Mutations in a nanobody designed against bacterial ribosome-binding factor A

The target is ribosome-binding factor A, a bacterial protein that helps the small ribosomal subunit mature. The site considered here is a mostly helical surface with an adjoining loop, mixing charged and nonpolar side chains. The binder is a 126-residue nanobody, numbered sequentially rather than by an antibody scheme. All structures and binding effects are computed, not measured.

Target sequence: MSARRAERVGEALREALAELLLREVKDPRVNSVTITSVRVTNDLGTAWVRFRCFGDNAAQERCLAGLRSAQRFLRGQLLRKLDLRRTPQLVFEIDHTLPEMERLSRALRDVTPED

Starting nanobody: QVQLVESGGGSVQAGGSLRLSCAASGNTSSVRIMGWFRQAPGKEREGVAALNLRLDVTYYADSVKGRFTVSLDNAKNTVYLQMNSLKPEDTALYYCAAQRSVFLREFRREESIDYWGQGTQVTVSA

A model of the two together, with the target as the first chain:
């Protein structure tokens, strides 16, 4: 299995998951989710799904719980809708990159604090 | 906007072969699935074969399975349909079709198709 194929599978899964989350998942904890990346192992056994949802850190944790509870549903939809024989196990993780950039930006901006 | 240009249609005797080509141009980065529909006289347009461009997963209608092969040349943004062991029942206007949705299962109904070619005639004589 080439690394190029694993990358293509990751991109296809990212797009499919984004569509499924928008249209098929009704869990209120899973709100305005962005799938930022999907990395698939070379044996296609595991997909590491990084995401960010709208809101603060507590909202991210609620969204993570919602995504984990939807895991089997999402795998079933992927299998069925992509005409796949198998799908990788989905492992969801919060993308902390954007919060780190926002934290740094805020620190730089806050040299003139408000009363 | 995506433009699809078919070529390779024509007339052939039963048992013969033809290869159709579909070149895609324009904003092709939005396309996820490419493939072929056909419409025989007096019939509705039906999905024939398709390829998910990233997963290399293919779909074939039961009537063509084992005889037709869909393939992709990434360098040319071109999808091919190799049609072997042709039968008179394969006579139809063949359309290249492209879908923005990643879901290959939807490539069975024309309502899911975002872009169409103009069609190329395939005629198979007994």
């Amino acid at each position: 299995m080439s690394a190029r194929r694993a990358e293509r599978v990751g991109e296809a899964l990212r797009e499919a998951l984004a569509e499924l989350l928008l249209r098929e998942v009704k869990d209120p904890r899973v709100n305005s989710v962005t799938i930022t990346s999907v990395r698939v192992t070379n044996d296609l056994g595991t997909a590491w799904v990084r995401f960010r949802c709208f809101g603060d850190n507590a909202a991210q944790e609620r969204c993570l719980a919602g995504l984990r509870s939807a895991q089997r549903f999402l795998r079933g939809q992927l299998l069925r809708k992509l005409d796949l024989r198998r799908t990788p196990q989905l492992v969801f993780e919060i993308d902390h990159t954007l919060p780190e950039m926002e934290r740094l930006s805020r620190a730089l901006r806050d040299v003139t604090p408000e009363d | 906007q995506v433009q699809l240009v078919e070529s390779g249609g024509g007339s052939v005797q039963a048992g013969g072969s033809l290869r159709l080509s579909c070149a895609a141009s324009g904003n092709t980065s939005s396309v996820r699935i490419m493939g072929w529909f056909r419409q025989a006289p007096g019939k509705e347009r039906e999905g024939v074969a398709a390829l998910n461009l990233r997963l290399d997963v293919t779909y074939y209608a039961d009537s063509v399975k084992g005889r037709f092969t869909v393939s992709l040349d990434n360098a040319k943004n071109t999808v091919y349909l190799q049609m072997n062991s042709l039968k008179p029942e394969d006579t139809a206007l063949y359309y290249c079709a492209a879908q923005r949705s990643v879901f290959l299962r939807e490539f069975r109904r024309e309502e899911s198709i975002d872009y169409w070619g103009q069609g190329t005639q395939v005629t198979v004589s007994a």

Each design is made from the best so far, the incumbent, and compared with it. The first incumbent is the starting nanobody, which has no reliably modeled placement on the target.

Design 1. The binder receives L55V in CDR2, and the predicted outcome for binding is a decline. Valine is shorter than leucine and branches nearer the backbone, but neither version docks convincingly, so contacts cannot explain the difference. Leu55 stays.

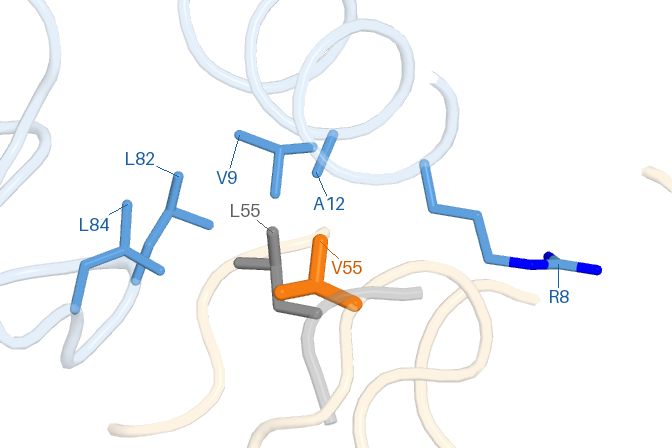
L55V beside target Arg8, Val9, Ala12, Leu82 and Leu84, with the old side chain gray, the new one orange and target residues blue. These views use one predicted model apiece and draw its polar contacts as dashes; the text goes by what most predictions agree on, which may be fewer bonds.

Design 2. The consequence of F103I, in CDR3, is a predicted loss in complex formation. An aromatic ring gives way to a smaller, branched side chain. The placement is uncertain before and after, leaving the cause unresolved, and Phe103 is retained.

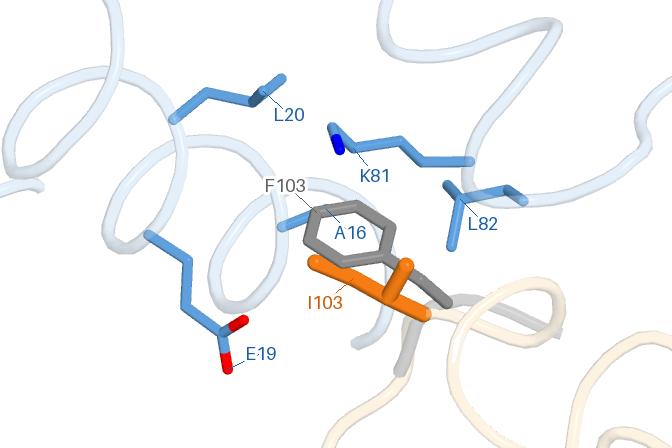
F103I with target Ala16, Glu19, Leu20, Lys81 and Leu82.

Design 3. Modeling suggests that F103M with R108Y, both in CDR3, loosens binding. The pair replaces a ring with a flexible chain and removes a positive charge. There is still no dependable complex to interpret, and neither mutation is kept.

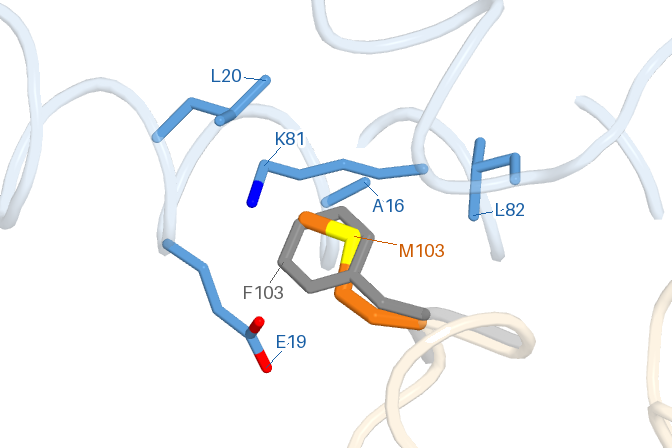
F103M with target Ala16, Glu19, Leu20, Lys81 and Leu82.

Design 4. For V57N, in CDR2, the prediction is that binding improves greatly. A well-defined complex now appears, in which binder Asn57 hydrogen-bonds to the backbone of target Leu82 and Asp83 and rests against Leu84. Valine's side chain cannot form such bonds, so the amide plausibly fixes CDR2 against the target loop. This design becomes the incumbent.

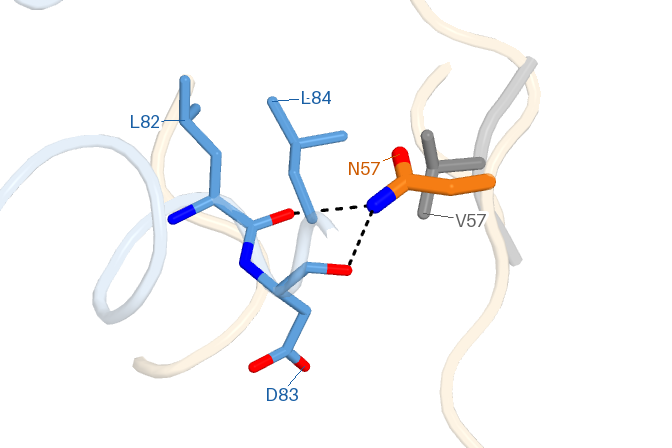
V57N with target Leu82, Asp83 and Leu84.

Design 5. Against the incumbent, the combination of L55S and N57L in CDR2 with R105S in CDR3 is predicted to be far worse. In the incumbent, binder Leu55 packs against target Val9, Ala12, Leu82 and Leu84, while binder Arg105 pairs its backbone with Lys81 and forms a salt bridge with Asp83. The mutations remove that nonpolar bulk, the positive charge and the Asn57 amide together, and the complex is no longer well defined. Any of them could be responsible, and all are discarded.

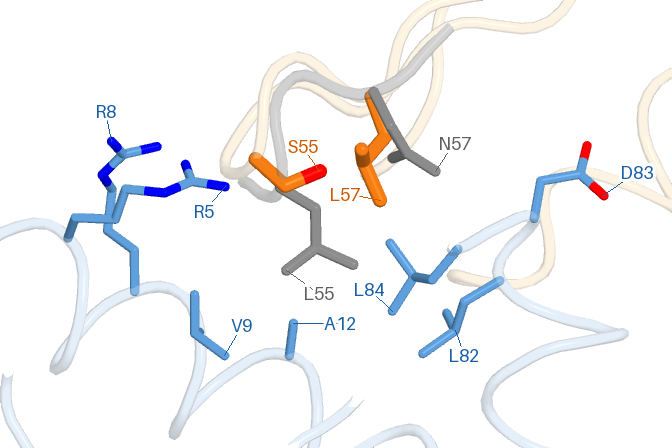
L55S and N57L, laid onto the earlier design's pose, with target Arg5, Val9, Ala12 and Leu82 to Leu84.

Design 6. The binder receives R54D in CDR2 with F103Y and L104F in CDR3, and the expected outcome for binding is a steep decline. Binder Arg54 forms salt bridges with target Glu11 and Glu15, which would probably repel an aspartate. Binder Phe103 lies against target Ala16, Glu19, Leu20, Lys81 and Leu82, and binder Leu104 against Asp83, so larger side chains may crowd either place. The variant has no reliable placement, these explanations cannot be separated, and the incumbent stands.

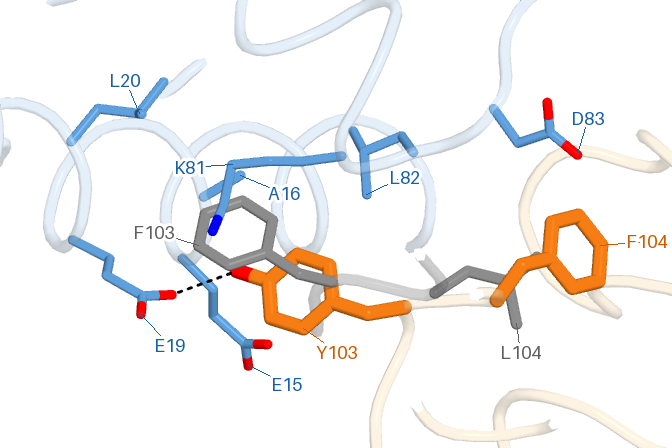
F103Y and L104F with target Ala16, Glu19, Leu20 and Lys81 to Asp83.

Design 7. The consequence of L55I with F103M is a large predicted loss in complex formation. Binder Ile55 keeps the backbone hydrogen bond to target Arg5 and touches Arg8 and Val9, but no longer reaches Ala12, Leu82 or Leu84. Binder Met103 keeps the ring's contacts except that with Leu82. Binder Asn57 also loses its packing on Leu84, although Ser101 gains a hydrogen bond to target Glu19. Poorer coverage of the target's leucines is a likely cause, and the pair is dropped.

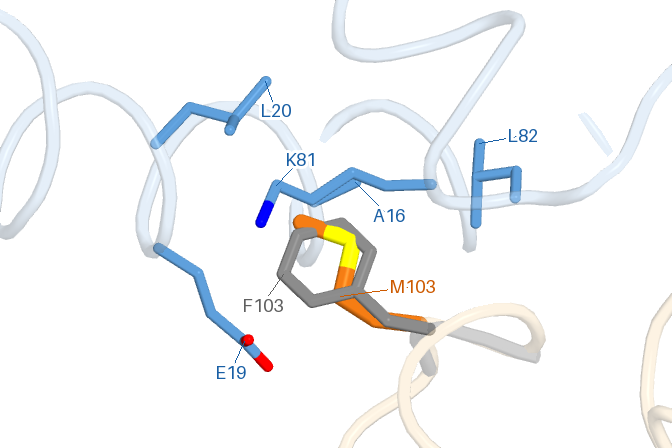
F103M with target Ala16, Glu19, Leu20, Lys81 and Leu82.

Design 8. The modeled complex suggests that R32Q in CDR1, L53P in CDR2 and R108K in CDR3 together loosen binding markedly. Binder Arg32 and Arg108 form salt bridges with target Glu15 and Asp83, respectively, whereas Gln32 only grazes Glu15 and Lys108 makes no lasting contact. Pro53 brushes target Arg8, where Leu53 has no steady partner. Binder Arg54 also loses its bridge to Glu15, and binder Glu106 comes near the like-charged Glu19. Weaker charge pairing probably outweighs new hydrogen bonds from binder Ser101 and Arg105. The incumbent is unchanged.

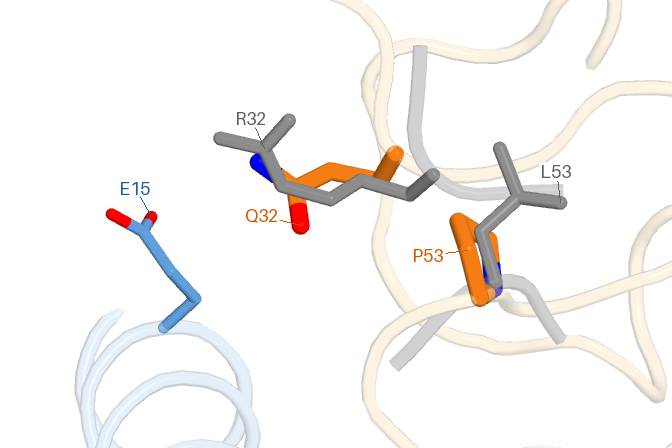
R32Q and L53P with target Glu15.

Design 9. For R54L, N57T and R108P together, the prediction is that binding deteriorates sharply. The binder gives up the arginines that pair with target Glu11, Glu15 and Asp83. Threonine may be too short to reproduce the hydrogen bonds of Asn57, and proline may distort CDR3. No trustworthy complex remains to apportion the loss, and the set is rejected.

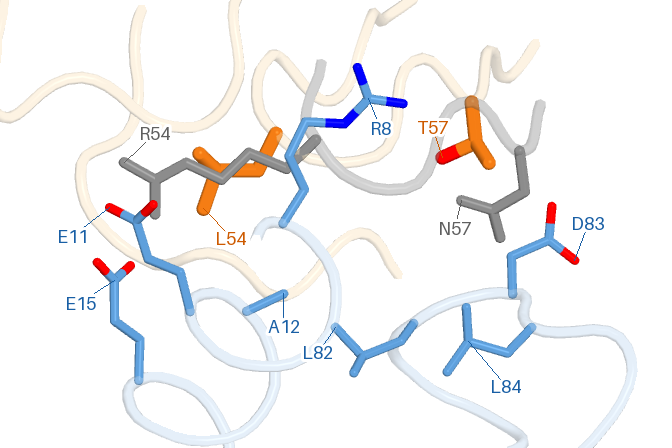
R54L and N57T with target Arg8, Glu11, Ala12, Glu15 and Leu82 to Leu84.

Design 10. Against the incumbent, N52H in CDR2 with V102M in CDR3 is predicted to be better. Binder His52 lightly touches target Leu82, where Asn52 has no steady contact. Like valine, Met102 packs on target Glu15 and Ala16, but it exchanges Leu82 for Ala12 and adds a backbone hydrogen bond to Glu19. Binder Ser101 gains hydrogen bonds to target Glu19 and Arg23, while binder Leu55 loses Val9 and Leu84. A closer fit of CDR3 along the helix may explain the gain, though neither mutation can be credited alone. Both enter the new incumbent.

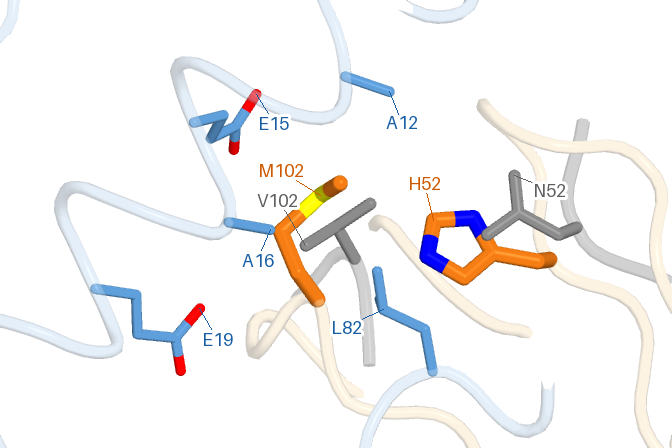
V102M and N52H with target Ala12, Glu15, Ala16, Glu19 and Leu82.

Design 11. The binder receives R54H with S101R, the latter in CDR3, and the computed outcome for binding is a severe decline. Histidine is a poor substitute for binder Arg54 in its salt bridge with target Glu15. Arginine at 101 puts bulk and positive charge where a small serine bonds to target Glu19 and Arg23, possibly repelling the latter. The placement becomes uncertain, so the cause remains an inference, and neither mutation is adopted.

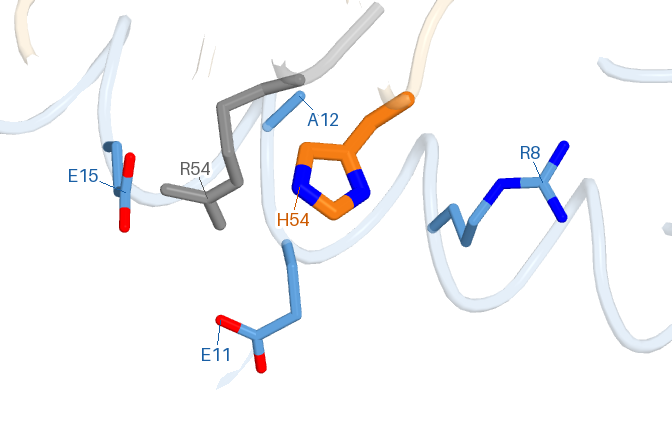
R54H with target Arg8, Glu11, Ala12 and Glu15.

Design 12. The predicted consequence of R54L alone is essentially no difference in complex formation. Binder Leu54 trades the salt bridge with target Glu15 for packing on Ala12, and neighboring Leu55 regains contact with target Arg5 and Val9. Packing apparently compensates for the charge. The losses in designs 6, 9 and 11 are therefore unlikely to stem simply from removing Arg54. The incumbent keeps its arginine.

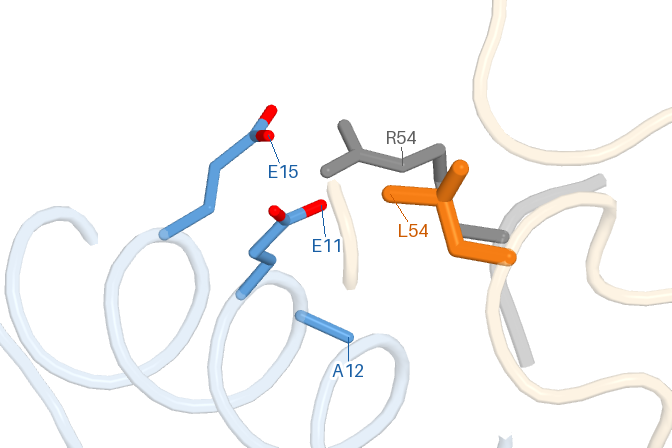
R54L with target Glu11, Ala12 and Glu15.

Design 13. The modeled complex suggests that V31T, in CDR1, does not appreciably change binding. Threonine resembles valine in shape, and neither makes steady contact with the target, so the added hydroxyl has no evident partner there. Val31 stays.

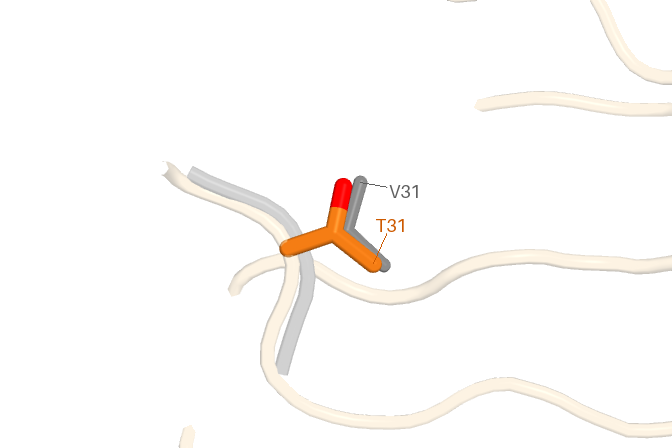
V31T, with no target residue close enough to be drawn.

Design 14. For R54L, L55M and M102V together, the prediction is that binding improves. In place of the Glu15 salt bridge, binder Leu54 packs on target Arg8, Glu11 and Ala12, with a backbone hydrogen bond to Arg8. Binder Met55 keeps Ala12 and Leu82, reaches Leu84, and bonds through its backbone to Arg5. The restored Val102 still covers Ala12, Glu15 and Ala16, but lacks the bond to Glu19. Elsewhere, binder Asp56 gains a salt bridge with target Arg5 and Phe103 regains Leu82, while Ser101 loses its bonds to Glu19 and Arg23, and Glu106 its bridge to Arg23. Since R54L alone is neutral, the gain presumably needs at least one of the other mutations, perhaps through better seating of CDR2. This design becomes the incumbent.

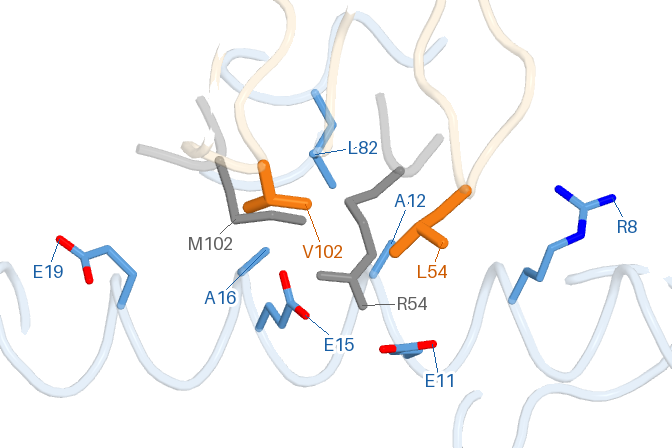
M102V and R54L with target Arg8, Glu11, Ala12, Glu15, Ala16, Glu19 and Leu82.

Design 15. Against the incumbent, F103A is predicted to be far worse. The binder's ring spans target Ala16, Glu19, Leu20, Lys81 and Leu82, a surface that a methyl group cannot cover, and the variant no longer docks convincingly. This single mutation suggests that Phe103 is an anchor, consistent with the losses accompanying isoleucine, methionine and tyrosine here. The phenylalanine is retained.

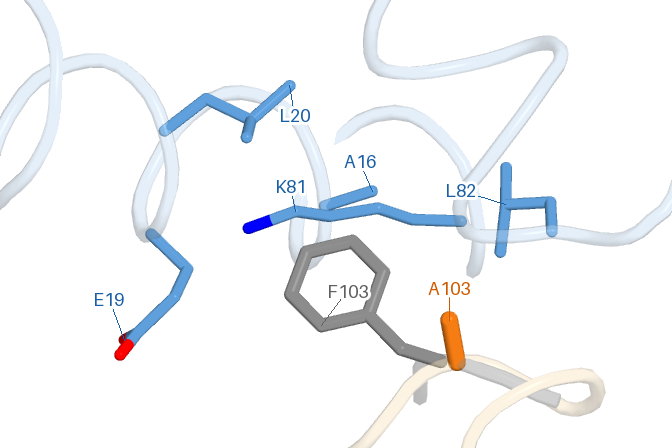
F103A, laid onto the earlier design's pose, with target Ala16, Glu19, Leu20, Lys81 and Leu82.

The best overall is design 14, which carries N52H, R54L, L55M and V57N relative to the start. It has a confidently modeled interface and is predicted to bind far better than the starting nanobody.

Final sequence: QVQLVESGGGSVQAGGSLRLSCAASGNTSSVRIMGWFRQAPGKEREGVAALHLLMDNTYYADSVKGRFTVSLDNAKNTVYLQMNSLKPEDTALYYCAAQRSVFLREFRREESIDYWGQGTQVTVSA

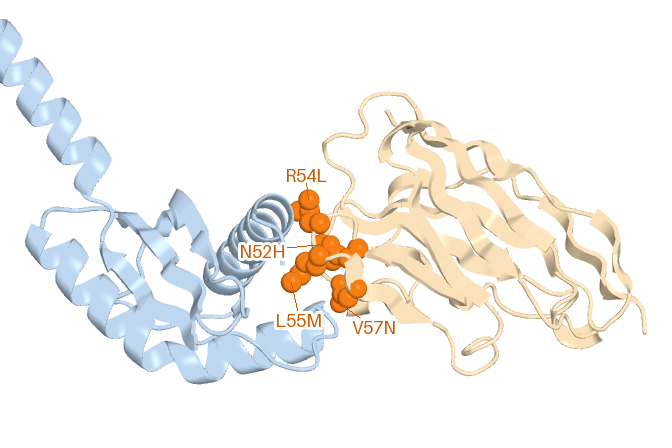
The final complex, with the target pale blue, the binder pale orange and side chains that differ from the start as orange spheres.

On this target, the predictions favor a binder that grips the loop backbone and covers the nonpolar surface beside it. The clearest preferences are asparagine at binder position 57, bonding to the backbone of target Leu82 and Asp83, and phenylalanine at 103, lying across Ala16, Leu20 and Leu82. Methionine or leucine suits 55, valine or methionine suits 102, and 54 accepts leucine or arginine. Binder Leu104 and Arg105 pair their backbones with target Lys81. Complementary charges surround this core, with binder Arg32 facing Glu15, Asp56 facing Arg5 and Arg8, and Arg105 and Arg108 facing Asp83.

The predictions disfavor shrinking the side chain at 103 or placing valine at 55. On the weaker evidence of combined mutations, they also argue against replacing Asn57, removing the arginines at 32, 105 and 108, and introducing aspartate at 54, isoleucine or serine at 55, or arginine at 101.